# Tuning a minibinder against GvpU

Our target is GvpU, a gas vesicle protein from Bacillaceae. The site we are looking at spans helices, strands and loops, and mixes hydrophobic side chains with charged ones.

Here is the target sequence, which may be one domain of the protein: MDDLLLTLVKAANQNDFSLDITLNVNGALVTGTTVSAQKYLESISRTLEDGNETSQEISQKLSKASQSAKESAQGETRFVHLKDAQVYNGDSQPTPSEEKFYWRGKAEEVDGFFLGKIDARVE

And here is our starting minibinder, 67 residues long: DHPVVKIESENSFRALRKLAKVAAEEGYISEEFAEELMKDSVLIQNYFNAVSPKIILRVLKKLFAQN

Folding the sequences together gives this model.
């Protein structure tokens, strides 16, 4: 595994040290901004809290998982969490859409990375 | 044409400026060059993408040891 990538994951989780980054994952480019596991789970939880009963139940579980991630994330480096993410899969346009989303993936599946985001305006 | 690589978040630029400041304090770059990096989001990104990962790791360890 890449020691620099793992250190950046720790920095996001432990110190809220967020950077724009682009990851090469199995031939796709995943571009976004690093965030803590806690912030990732909190953000997803908020998007679900005003939904139906099932969405609200999932939101509550994610909120609890977020608090657990805060307590255990000091050493957790298995996953990279991104906000404002987009995926480029062989095209000059993001997939599945131009909308940005929260992304989570295994650090060990990252083939390489560079700092900075790819930004292709579609308008 | 191809996509443009850039820094889009203010937090990312602020984070890289902290790295540049520590890099200068540790002697990896001059204070003058660090000042140029901290004024230019493209330059600072290109610098840290080109510099040895070992330097970045040492700078990061120093940055967080100060806290």
């Amino acid at each position: 595994m890449d020691d620099l990538l793992l250190t950046l994951v720790k920095a996001a989780n432990q110190n809220d040290f967020s950077l724009d980054i682009t990851l090469n994952v199995n031939g796709a480019l995943v571009t976004g901004t690093t965030v803590s596991a806690q912030k990732y789970l909190e953000s997803i939880s908020r998007t679900l809290e005003d939904g139906n009963e099932t969405s609200q139940e999932i939101s509550q579980k994610l909120s609890k998982a977020s608090q657990s991630a805060k307590e255990s994330a000091q050493g957790e480096t298995r996953f990279v969490h991104l906000k404002d993410a987009q995926v480029y899969n062989g095209d000059s346009q993001p997939t599945p859409s131009e909308e940005k989303f929260y992304w989570r993936g295994k650090a060990e599946e990252v083939d390489g990375f560079f700092l900075g985001k790819i930004d292709a305006r579609v308008e | 044409d191809h996509p443009v690589v850039k820094i889009e978040s203010e937090n990312s630029f602020r984070a890289l400026r902290k790295l540049a400041k520590v890099a200068a304090e540790e002697g990896y770059i001059s204070e003058e060059f660090a000042e140029e990096l901290m004024k230019d989001s493209v330059l600072i990104q290109n610098y840290f993408n080109a510099v040895s990962p070992k330097i970045i790791l040492r700078v990061l360890k120093k940055l967080f040891a100060q806290n």

Every structure you will meet is a computer model, and every effect on binding is predicted from those models, not measured. Each variant is built on the best design so far, which we will call the baseline.

## F48I

Let's begin in binder helix 3, where F48I is predicted to bind worse. Phe48 only grazes target Leu115, and the variant cannot be placed reliably, so contacts explain little. Perhaps the ring supports the binder's own fold.

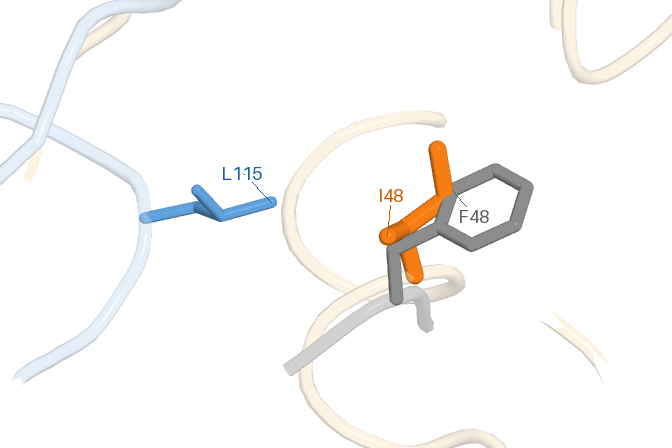
F48I beside target Leu115, with the old side chain gray, the new one orange and the target blue. These views use one predicted model apiece and draw its polar contacts as dashes; the text goes by what most predictions agree on, which may be fewer bonds.

## N11T/S12Y

In helix 1, N11T/S12Y comes out behind in the prediction. Binder Asn11 brushes target Ser18, while Ser12 nestles against target Leu19 and Asp20, hydrogen-bonding to the latter's backbone. The new arrangement is uncertain. Tyrosine may be too bulky here, but we cannot separate the mutations.

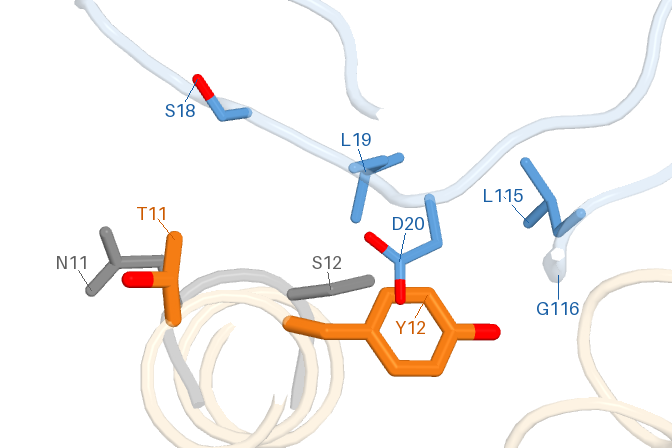
N11T/S12Y overlaid on the earlier pose, near target Ser18, Leu19 and Asp20.

## E8Y/L16I

The pair E8Y/L16I is predicted to diminish binding. The binder's loop residue Glu8 forms a salt bridge with target Lys100, though it also lies near the like-charged Asp119. Leu16, in helix 1, rests on target Leu19. Without a dependable model of the variant, we can only suspect the lost charge or isoleucine's different branching.

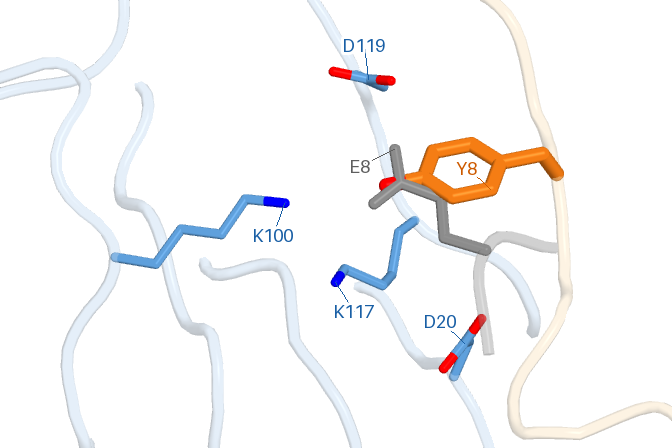
E8Y overlaid on the earlier pose, with target Asp20, Lys100, Lys117 and Asp119.

## V4R/K6T

On the binder's strand, V4R/K6T leaves predicted binding about the same, so the baseline stays. Positions 4 and 6 keep their backbone hydrogen bonds to target Asp119 and Lys117, respectively. Threonine gives up Lys6's salt bridge to Asp119, while binder Pro3 picks up target Tyr88. Backbone pairing seems to matter more here than the side chains.

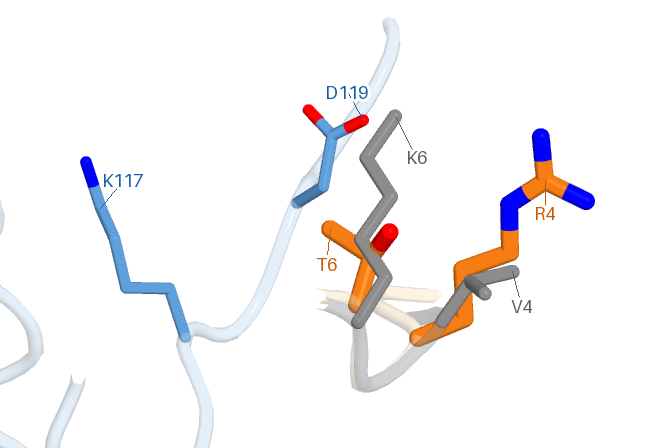
V4R/K6T beside target Lys117 and Asp119.

## L19R

Back in helix 1, L19R is predicted to bind worse. Binder Leu19 lies against target Phe17, and with arginine no convincing complex emerges. A charged group is probably a poor substitute in this hydrophobic contact.

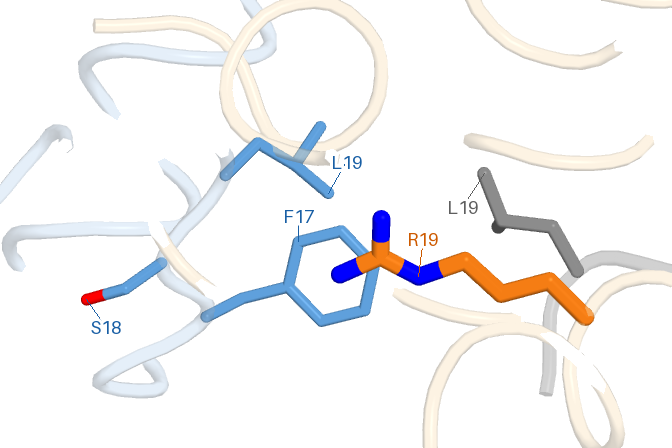
L19R overlaid on the earlier pose, near target Phe17, Ser18 and Leu19.

## L19M/N49M

The prediction puts L19M/N49M behind the baseline. Besides altering the contact with target Phe17, it replaces Asn49 in binder helix 3, which touches target Leu115 and hydrogen-bonds to its backbone. Methionine cannot reproduce an amide's bonding, but the variant's placement is unresolved and either mutation could be responsible.

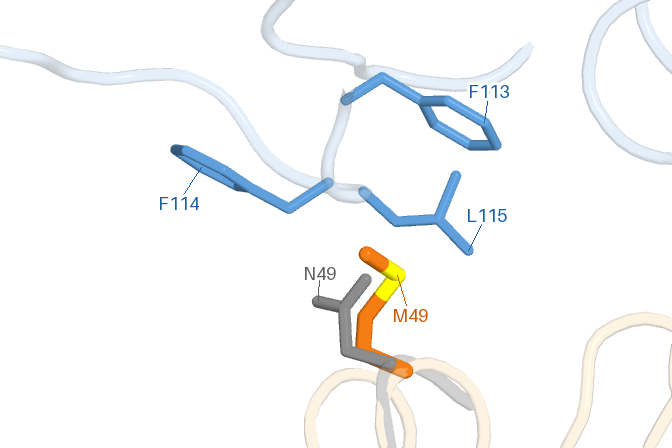
N49M overlaid on the earlier pose, with target Phe113, Phe114 and Leu115.

## V4E/S9M

With V4E/S9M, the design is predicted to bind worse. Binder Val4 pairs with target Asp119 through the backbone, while Ser9, in a loop, hydrogen-bonds to target Asp20 through both backbone and side chain. We get no trustworthy new contacts, though losing that hydroxyl is a plausible cost.

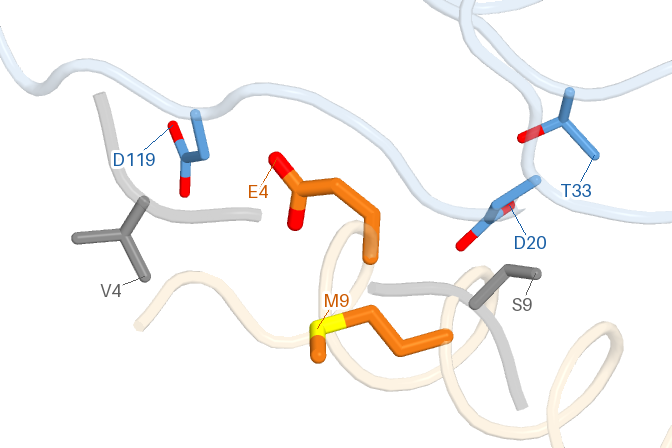
V4E/S9M overlaid on the earlier pose, near target Asp20, Thr33 and Asp119.

## L57A/F64W

Over in helix 4, L57A/F64W is predicted to diminish binding. Binder Leu57 covers target Asp3, Leu4 and Thr7, and Phe64 meets target Ala11, Asn15 and Phe17. Alanine may leave a gap, or tryptophan may crowd its neighbors; the modelled complex is too uncertain to say.

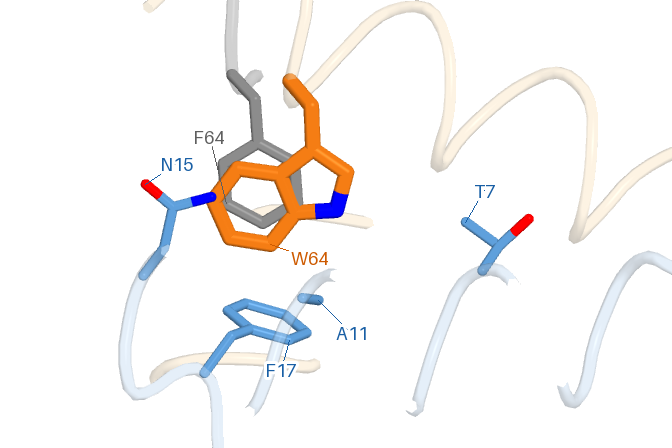
F64W among target Thr7, Ala11, Asn15 and Phe17.

## N11E

The single mutation N11E is predicted to boost binding. Where the binder's asparagine merely skimmed target Ser18, glutamate forms a salt bridge with target Lys83. Complementary charge appears to put an underused position to work, and this variant becomes our baseline.

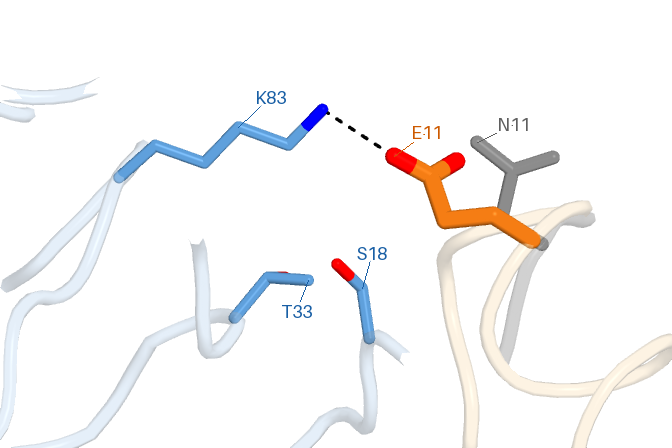
N11E with target Ser18, Thr33 and Lys83.

## L16P/L63F

Now take L16P/L63F, which comes out far behind in the prediction. Binder Leu16 and Leu63 rest on target Leu19 and Phe17, respectively, and the variant finds no reliable fit. Proline lacks the backbone hydrogen a helix needs and may disrupt helix 1, although the larger Phe63 could contribute.

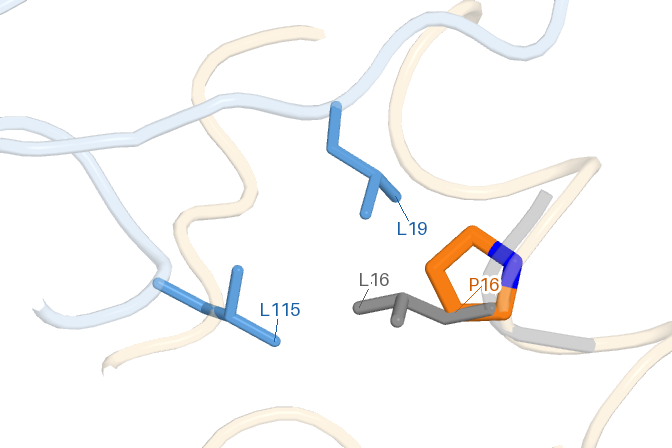
L16P overlaid on the earlier pose, near target Leu19 and Leu115.

## V4E

On its own, V4E makes little difference to predicted binding, and we keep valine. Glutamate preserves the backbone bond to target Asp119 and the packing against target Arg121, adding a salt bridge to that arginine. So a new ion pair need not pay off. This also points toward S9M as the earlier problem, though the baseline has since changed.

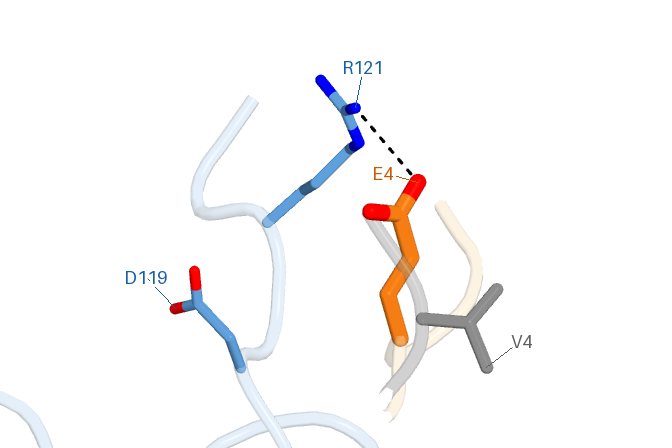
V4E beside target Asp119 and Arg121.

## F64L/N67T

At the binder's C-terminal end, F64L/N67T is predicted to bind better. Leu64 keeps target Ala11, trades target Asn15 and Phe17 for Lys10, and makes a backbone hydrogen bond with target Gln14. Binder Asn67 hardly reached target Asn15, whereas Thr67 hydrogen-bonds to both it and Gln14.

Contacts shift elsewhere too: binder Ile7 and Ser12 gain interactions with target Asp20, while Glu8 loses its bridge to target Lys100, and Gln45 and Asn49 loosen their hold on target Leu115. A better-seated tail may explain the gain. We carry both mutations forward.

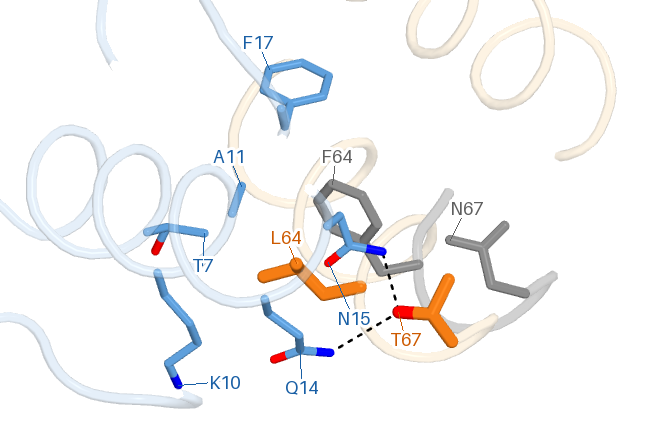
F64L/N67T with target Lys10, Ala11, Gln14, Asn15 and Phe17.

## P53D/L64V

In helix 4, P53D/L64V comes out roughly level in the prediction and is not kept. Asp53 settles against target Leu4, which proline scarcely reached. Val64 still meets target Lys10 and Ala11 but loses the bond to Gln14. Small gains and losses may cancel.

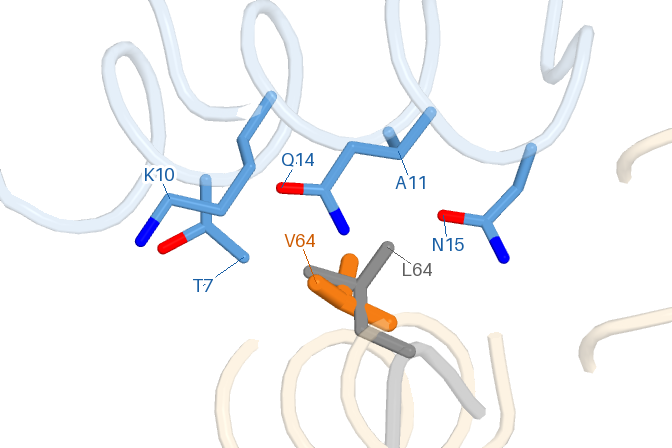
L64V near target Lys10, Ala11 and Gln14.

## E11R

Reversing a charge with E11R is predicted to diminish binding. Arginine finds a salt bridge with target Asp16, but gives up the one with Lys83 and sits near the positive charges of target Lys39 and Lys83. Together with N11E, this suggests the position prefers an acid, and Glu11 stays.

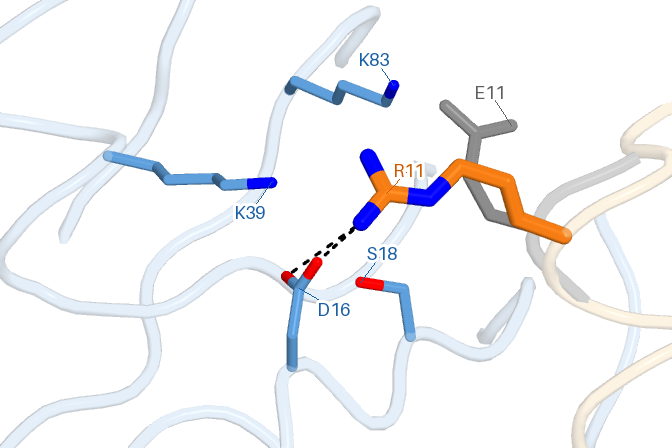
E11R among target Asp16, Ser18, Lys39 and Lys83.

## I7S/A15G

Predicted binding is essentially unchanged by I7S/A15G, so the baseline holds. Binder loop position 7 lets go of target Asp20, and Gly15 only skims target Phe17 and Leu19, where alanine packed. Binder Gln45 and Asn49 regain their contacts with target Leu115, which may compensate.

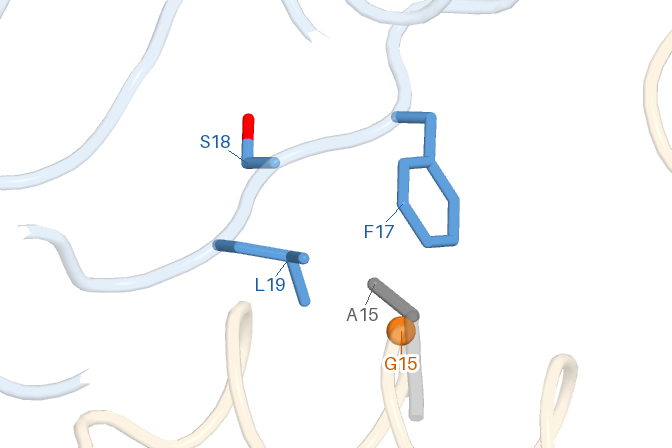
A15G beside target Phe17, Ser18 and Leu19.

## A15N/Q45M

The variant A15N/Q45M is predicted to bind far better. In helix 1, binder Asn15 keeps alanine's contact with target Phe17 and exchanges packing on target Leu19 for a hydrogen bond to the backbone of Ser18. In helix 3, Met45 lies against target Leu115, where the baseline's glutamine had no lasting contact.

Binder Asn49 and Glu8 also recover their bonds to target Leu115 and Lys100, though some contacts with target Asp20 and Lys10 fade. The added hydrogen bond and the hydrophobic packing could both help, and neither is tested alone. We keep both mutations.

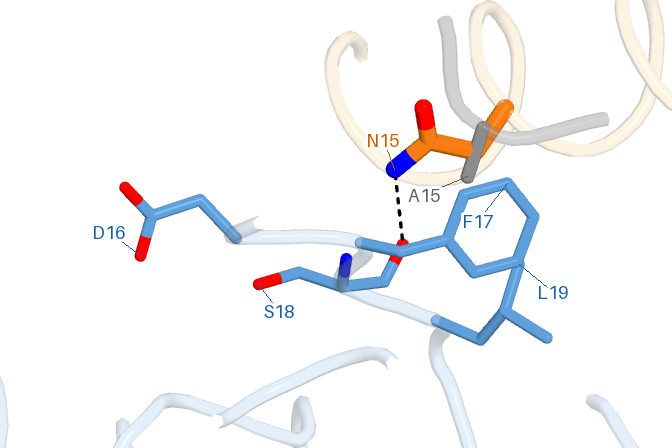
A15N with target Asp16, Phe17, Ser18 and Leu19.

## N11E/A15N/Q45M/F64L/N67T

These mutations together give our best design, which is predicted to bind far better than the start and has a confidently modelled interface.

Here is its sequence: DHPVVKIESEESFRNLRKLAKVAAEEGYISEEFAEELMKDSVLIMNYFNAVSPKIILRVLKKLLAQT

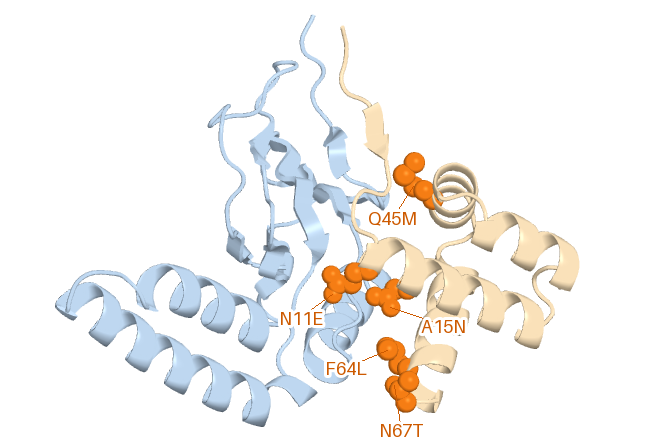
The final complex, with the target pale blue, the binder pale orange and the N11E/A15N/Q45M/F64L/N67T side chains as orange spheres.

So what does GvpU want from a binder? The predictions favor hydrophobic cover: binder Leu16 on target Leu19, binder Leu19, Leu60 and Leu63 around target Phe17, and binder Ile56 and Leu57 on target Leu4. They also favor Met45 combined with Asn15 on the binder, and a modest aliphatic residue at 64 combined with Thr67.

Around that packing, they favor an acid at binder position 11 facing target Lys83, small hydrogen-bonding residues at 9 and 12 beside target Asp20, and keeping binder Glu8 and Asn49. The binder's strand pairs through its backbone and allows some freedom at 4 and 6.

The clearest things to avoid are arginine at binder position 11 or 19 and isoleucine in place of Phe48. With less certainty, because those mutations came in pairs, the predictions also discourage bulk at 9 or 12, trimming Leu57, enlarging position 64, and proline within helix 1.